Scientist: Which surface does this nanobody cover on its target, the cassava (Manihot esculenta) CCR4-NOT transcription complex subunit 9-like protein?

Target: MHHESLRRSSLVVLEALVKVDDAKVIGFFLKYDMITSFLNCMEFGGALSRTTATFIVHRILLNKDVLSHCDQAGRFLDILRRLELMINKLAKDGSLAEDTRKQLLKQIILCYHRLSENPSAYAKLRNRLPKELRDSSFTDILHVNFKGFTFTVRV

Starting nanobody: QVQLQESGGGLVQAGGSLRLSCAASGRTDSIGAMGWFRQAPGKEREFVAAIGLIDGSTKYVDSVKGRFTISRDNSKNTVYLEMNSLKPEDTAVYYCGASFFHHLGPDDLDNINYWGQGTQVTVSS

In silico complex, binder last:
Amino acid sequence: MHHESLRRSSLVVLEALVKVDDAKVIGFFLKYDMITSFLNCMEFGGALSRTTATFIVHRILLNKDVLSHCDQAGRFLDILRRLELMINKLAKDGSLAEDTRKQLLKQIILCYHRLSENPSAYAKLRNRLPKELRDSSFTDILHVNFKGFTFTVRV
Amino acid sequence: QVQLQESGGGLVQAGGSLRLSCAASGRTDSIGAMGWFRQAPGKEREFVAAIGLIDGSTKYVDSVKGRFTISRDNSKNTVYLEMNSLKPEDTAVYYCGASFFHHLGPDDLDNINYWGQGTQVTVSS
């Protein structure tokens, strides 16, 4: 309980920082290897913490220096593994409120979309796209175009 | 699901004041921020002001800074927009919006998870 409260408070601050889109903030994240911490929060914790952390991960992946760092450090497979586990759990987890499920799924899909734009990440992604994004597991939430990894979250 | 109910709109003379209220109900534990957007006839809906429900941080569009104040009640289920020194240009339907994210700004129209029905504010000269 105290751990989740501290996690949430830290993520609120980090949400504000990534929205500034400042190269110095990104440099700080890379210097102190904060990407690993964001990935851990993305995979674990309460639903709000996971959603905020996934938003943060998506936002920093928009930065090309972050993508280059991930490629050079061999991080793409770990990121893809975590996203796959999150999708598998989300498809099976009946305890989440529907609106929370939708928001978390949206952020995960944005991460996949961004990674698919990087050739190195895409080469790894094409063999690891979860079946739950291609079958009927999320048809009540997603409109899926299989040919181009096009996903639309239903409102 | 979260439901948002606005109140407090109306007709006021230029230079006057209004106070808008937005009460959130339902599963409000997931809401990180709430705010106000407005839509004048023939225009796109635009950000006005927002408040974070965890840290109390506020953001305003430049055109309302110093005239509008956003606040929240102790329960964090109701937010208010105090509108002072109103101008005819402030005439619009004002919508309450709520988001899972903790900080909202002008670029966050697509990050609003729930909308109210809107309340009309009309400022006459």

Colleague: A mostly helical face mixing hydrophobic and charged side chains. Binder CDR3 lies across it, from target V12, E15 and K19 to F55, D99 and Q103. Numbering is sequential along each chain, not an antibody scheme. All structures and binding changes here are computed, not measured in a lab.

Scientist: Do binder S30->R and H102->Y hurt or help?

Colleague: They help greatly, by prediction. In CDR1, S30 only grazes target L48, whereas arginine packs against it, forms a salt bridge with D99 and hydrogen-bonds to T100. In CDR3, Y102 gives up histidine's side-chain hydrogen bond to target E15 but keeps the backbone bond, and its larger ring adds L11 and T52. Either mutation could be responsible, and both enter the running best.

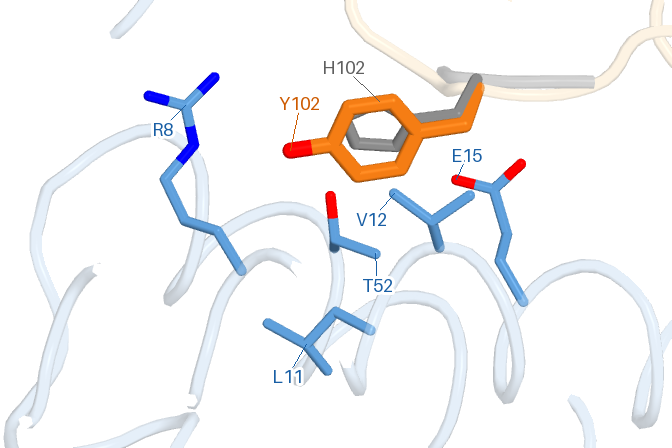
H102->Y near target L11, V12, E15 and T52, with the old side chain gray, the new orange and target residues blue. Dashes in these pictures mark polar contacts in a single prediction; the description keeps to bonds found in a majority of the models.

Scientist: Does the D110->Y, N111->L mutant retain less affinity than the running best?

Colleague: No, it is predicted to hold more. These CDR3 positions trade hydrogen bonds with target K106 and Q107 for packing: Y110 against target L110 and F146, and L111 against F55, with a backbone bond to Q103. Burying hydrophobic surface probably outweighs the lost bonds, including binder N113's to target Q103. Both carry forward.

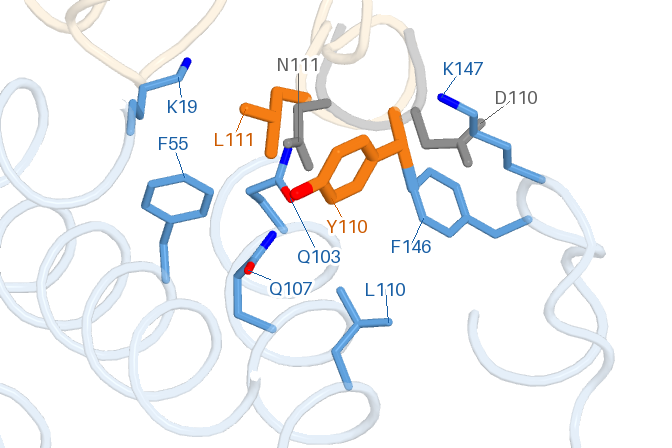
D110->Y and N111->L beside target F55, Q103, L110 and F146.

Scientist: Can I order R30->S with F100->H without worrying about losing binding?

Colleague: No, predicted binding drops sharply. Serine forfeits the bonds to target D99 and T100, and histidine in CDR3 keeps phenylalanine's other neighbors but loses Q103. Nothing evident compensates in this mutant.

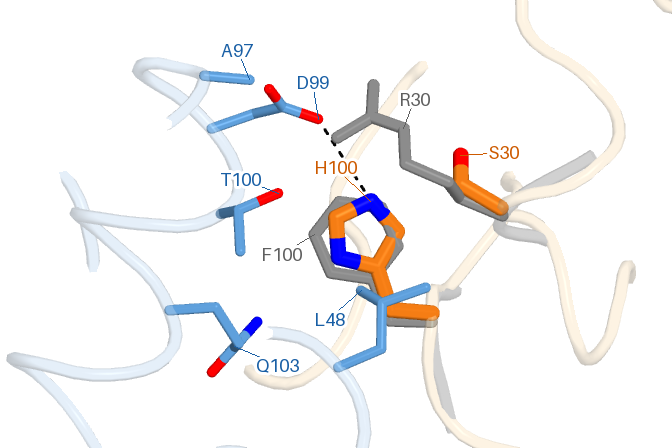
F100->H and R30->S near target L48, D99, T100 and Q103.

Scientist: Any binding benefit from Y102->F with H103->L?

Colleague: None, they are a large predicted liability. In the running best, Y102 hydrogen-bonds to target R8 and the H103 side chain to E15. Neither replacement has the polar groups for that, but the mutant has no reliable placement, so the explanation is tentative.

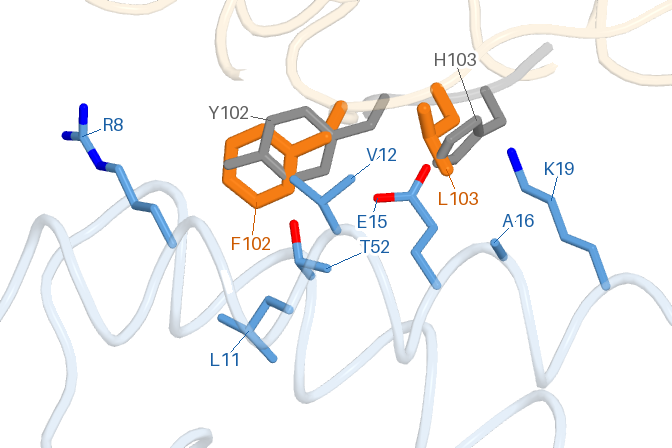
Y102->F and H103->L near target R8, V12, E15 and K19.

Scientist: Do F100->D, Y102->E and Y114->H help or hurt?

Colleague: They hurt badly in the prediction, leaving the pose uncertain. Binder F100 and Y114 both rest on target D99, and Y102 on E15. Replacing two of those rings with acids plausibly costs packing and brings like charges together.

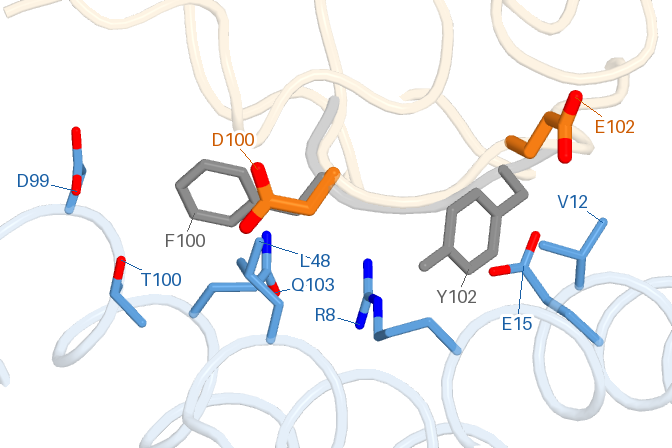
Y102->E and F100->D laid onto the earlier design's pose, near target E15, L48 and D99.

Scientist: Does the Y102->E, L104->I, L111->F mutant retain less affinity?

Colleague: Yes, far less is predicted, with no dependable pose. Glutamate would again face target E15. Binder L104 only brushes target K19, while a ring at 111 might crowd target F55. I can't separate the three effects.

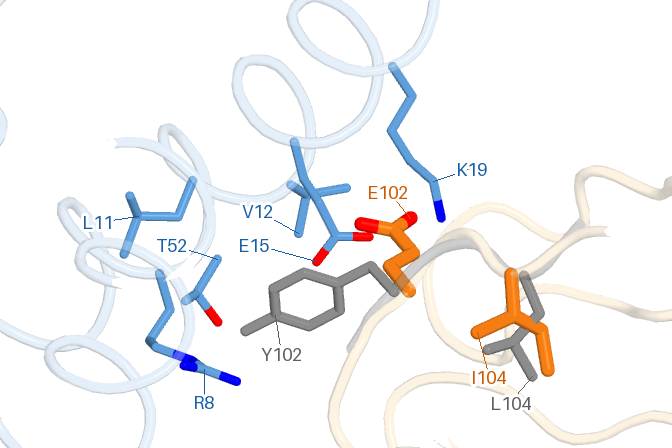
Y102->E and L104->I laid onto the earlier design's pose, near target V12, E15 and K19.

Scientist: Is R30->Q with F101->V safe to order?

Colleague: No, expect much weaker binding. Binder F101 nestles among target E15, T51, T52, F55, Q103 and Q107, and valine hardly reaches any of them. Glutamine also loses arginine's bonds to target D99 and T100. I suspect the underfilled central site, though the mutations come together.

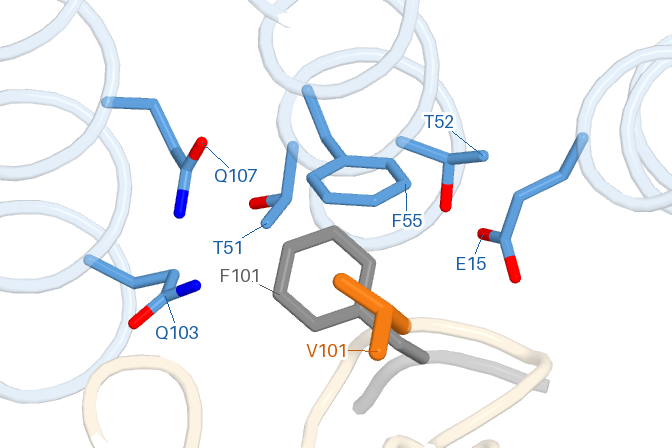
F101->V among target E15, T51, T52, F55, Q103 and Q107.

Scientist: Is there any benefit from R30->K with Y102->D?

Colleague: No, a large loss is predicted. Lysine preserves the charge near target D99, but aspartate removes the ring covering target V12 and T52 and puts another acid by E15. The pose is too uncertain to confirm that reading.

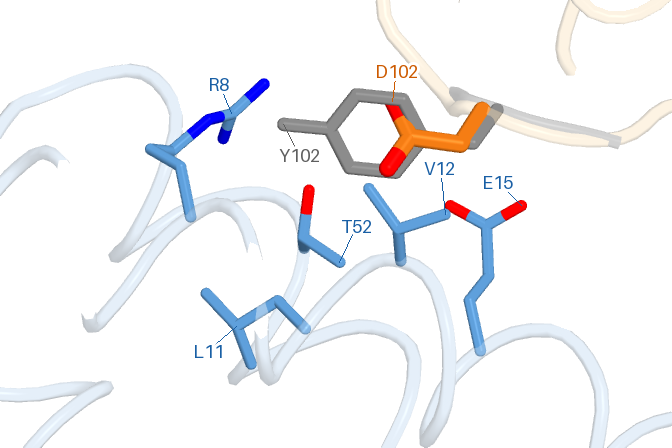
Y102->D laid onto the earlier design's pose, near target R8, V12, E15 and T52.

Scientist: Do Y102->F and L111->F hurt or help?

Colleague: They hurt severely, by prediction, and no convincing pose emerges. The first removes the hydroxyl available to target R8, and the second adds bulk against F55. Both mutants with F102 fare poorly, but each has another mutation, so the hydroxyl's importance is unproven.

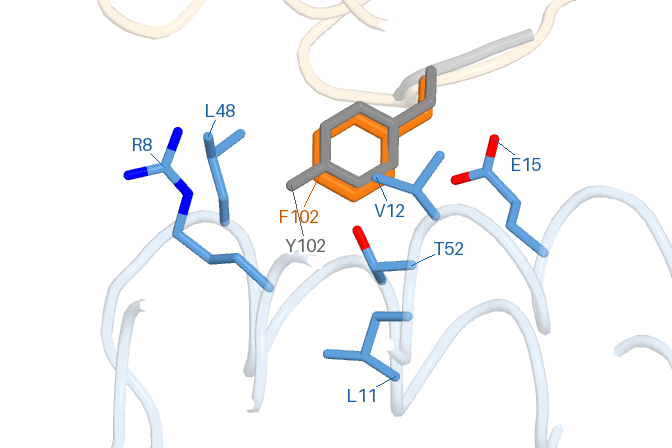
Y102->F near target R8, L11, V12, E15 and T52.

Scientist: Does the R30->S, Y110->D mutant retain less affinity than the running best?

Colleague: Yes, much less in the prediction. Aspartate gains a salt bridge and backbone bond with target K106 but abandons L110 and F146, while serine loses the bonds to D99 and T100. An exposed salt bridge may be poor payment for those losses.

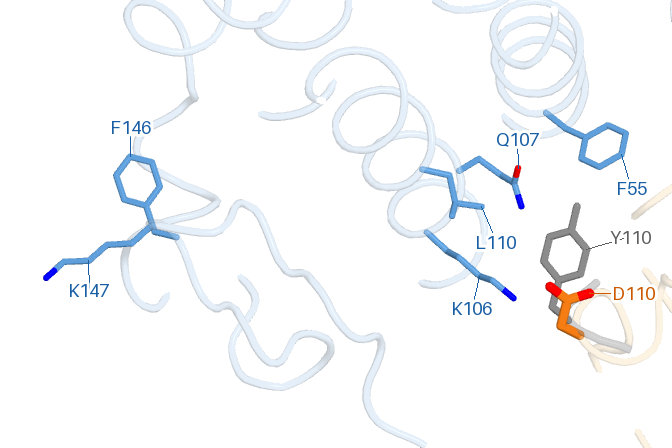
Y110->D near target K106, L110 and F146.

Scientist: Can I order R30->S, F100->H and Y114->N without losing binding?

Colleague: Yes, predicted binding improves, and all three enter the running best. S30 drops arginine's bonds but packs against target L48, and H100 trades packing on D99 and Q103 for a hydrogen bond to T100. N114 largely leaves target D99, while binder N113 gains a bond to D99's backbone. Only Y114->N distinguishes this from the poor R30->S, F100->H mutant, so it makes the difference in this background, perhaps by letting the loop settle differently.

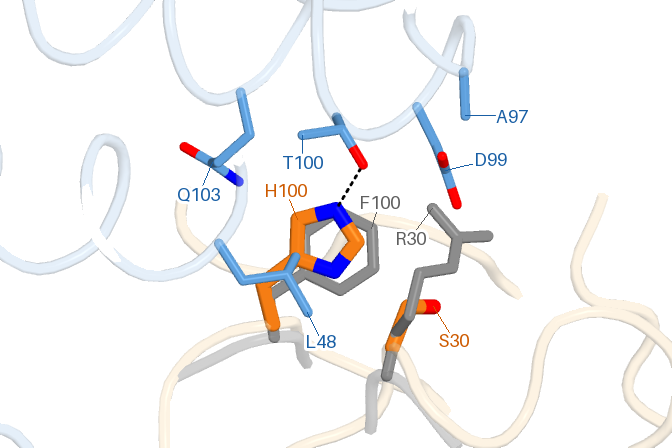
F100->H and R30->S beside target L48, A97, D99 and T100.

Scientist: Any binding benefit from S30->H, L104->G and Y110->W?

Colleague: None, the predicted penalty is large and the pose unreliable. Histidine might crowd target L48, and tryptophan might not fit where Y110 now meets target L110 and F149. Glycine could loosen CDR3 near target K19. These remain guesses.

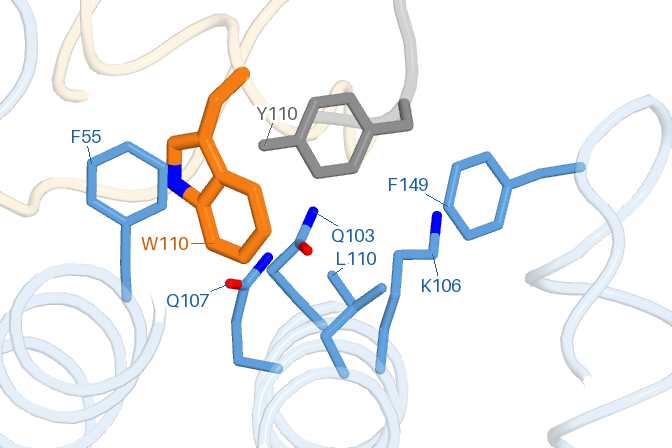
Y110->W laid onto the earlier design's pose, near target K106, L110 and F149.

Scientist: Do D55->E, Y110->R and L111->G help or hurt?

Colleague: They are predicted to hurt greatly. E55 in CDR2 gets closer to target V12, but R110 leaves target L110 and F149 and merely skims the like-charged K106. Glycine has no side chain to cover target F55, and binder H103 loses its side-chain bond to target E15. Stripping the hydrophobic patch is the likeliest cause.

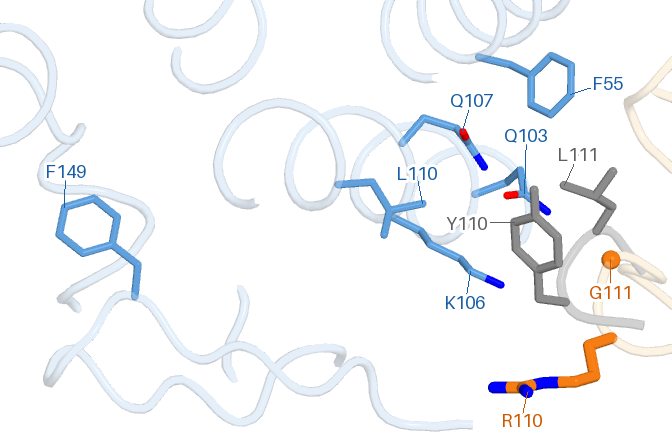
Y110->R and L111->G near target F55, K106, L110 and F149.

Scientist: Does the I54->K, Y102->W mutant retain less affinity?

Colleague: Yes, it is predicted to retain less. I54 in CDR2 rests on target V12, whereas lysine finds no stable partner. Tryptophan keeps target V12 and the backbone bond to E15 but loses packing on L11 and E15, suggesting that the bigger ring fits less well.

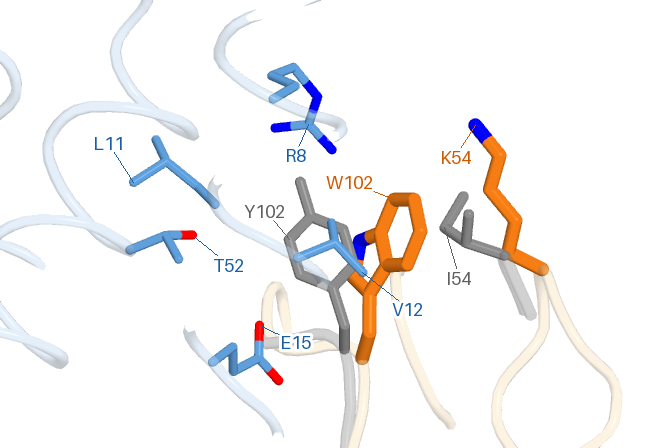
Y102->W and I54->K near target L11, V12 and E15.

Scientist: Could I order I54->T, H103->N and G105->F without risking binding?

Colleague: No, predicted binding falls steeply. T54 keeps target V12 and adds R8, and F105 gains packing on A16 and K19. N103 keeps the backbone bonds but loses histidine's side-chain bond to target E15 and its packing on V12 and A16. Binder S30 and H100 also leave target L48, so the new bulk may displace the loops.

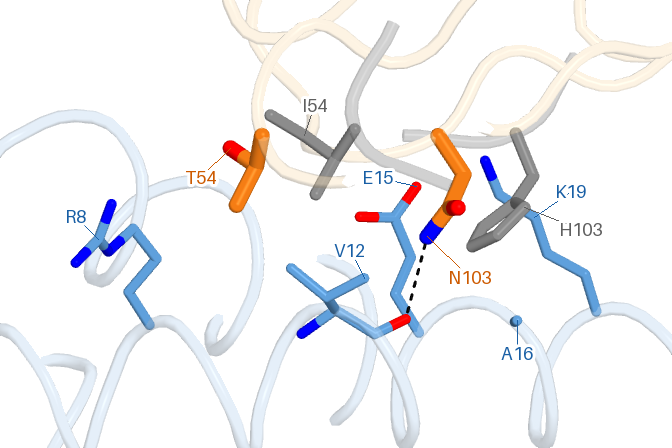
H103->N and I54->T near target R8, V12, E15 and A16.

Scientist: Any benefit from H100->F with N114->Y?

Colleague: No, they are a predicted liability. F100 regains target D99 and Q103, and Y114 bonds to D99 again, but binder H100's bond to target T100 and N113's to the D99 backbone disappear. With serine at 30, those polar links seem worth more than the extra packing.

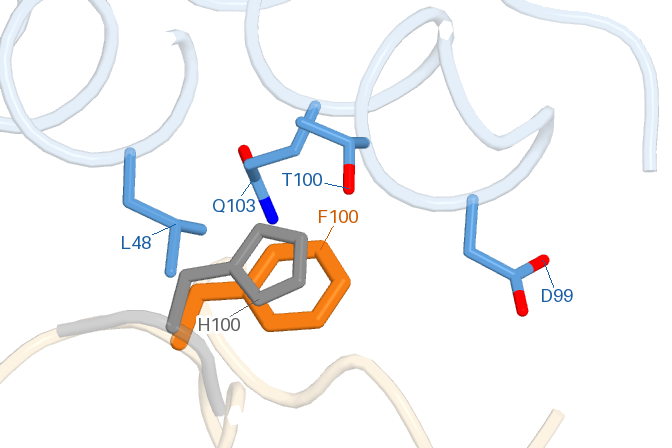
H100->F near target L48, D99, T100 and Q103.

Scientist: Which design is best overall?

Colleague: The one carrying F100->H, H102->Y, D110->Y, N111->L and Y114->N, with serine back at 30. It is predicted to bind far better than the start, with a confidently modelled interface.

Final nanobody: QVQLQESGGGLVQAGGSLRLSCAASGRTDSIGAMGWFRQAPGKEREFVAAIGLIDGSTKYVDSVKGRFTISRDNSKNTVYLEMNSLKPEDTAVYYCGASHFYHLGPDDLYLINNWGQGTQVTVSS

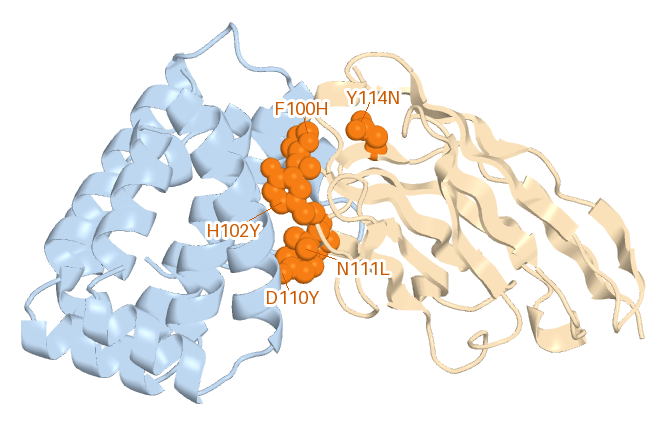
The whole final complex, with the target pale blue, the binder pale orange and side chains differing from the start as orange spheres.

Scientist: So what does this target want from a binder?

Colleague: The predictions favor a ring-rich CDR3: binder F101 filling the site around target T52 and F55, Y102 covering target L11 and V12, and H103 bonding to target E15 and K19. They favor hydrophobic cover from binder Y110 on target L110 and F149, L111 on target F55, and I54 on target V12. Binder R27 and D108 keep salt bridges to target D99 and K19. Near target D99 and T100, choices depend on each other: binder S30 and H100 do well with N114 but poorly with Y114.

They disfavor acids at binder 100 and 102, a small residue at 101, charge at 110, and glycine or phenylalanine at 111. Even conservative swaps at 102 look risky. Those warnings all come from combined mutations, so they are firmer for the combinations than for any single residue.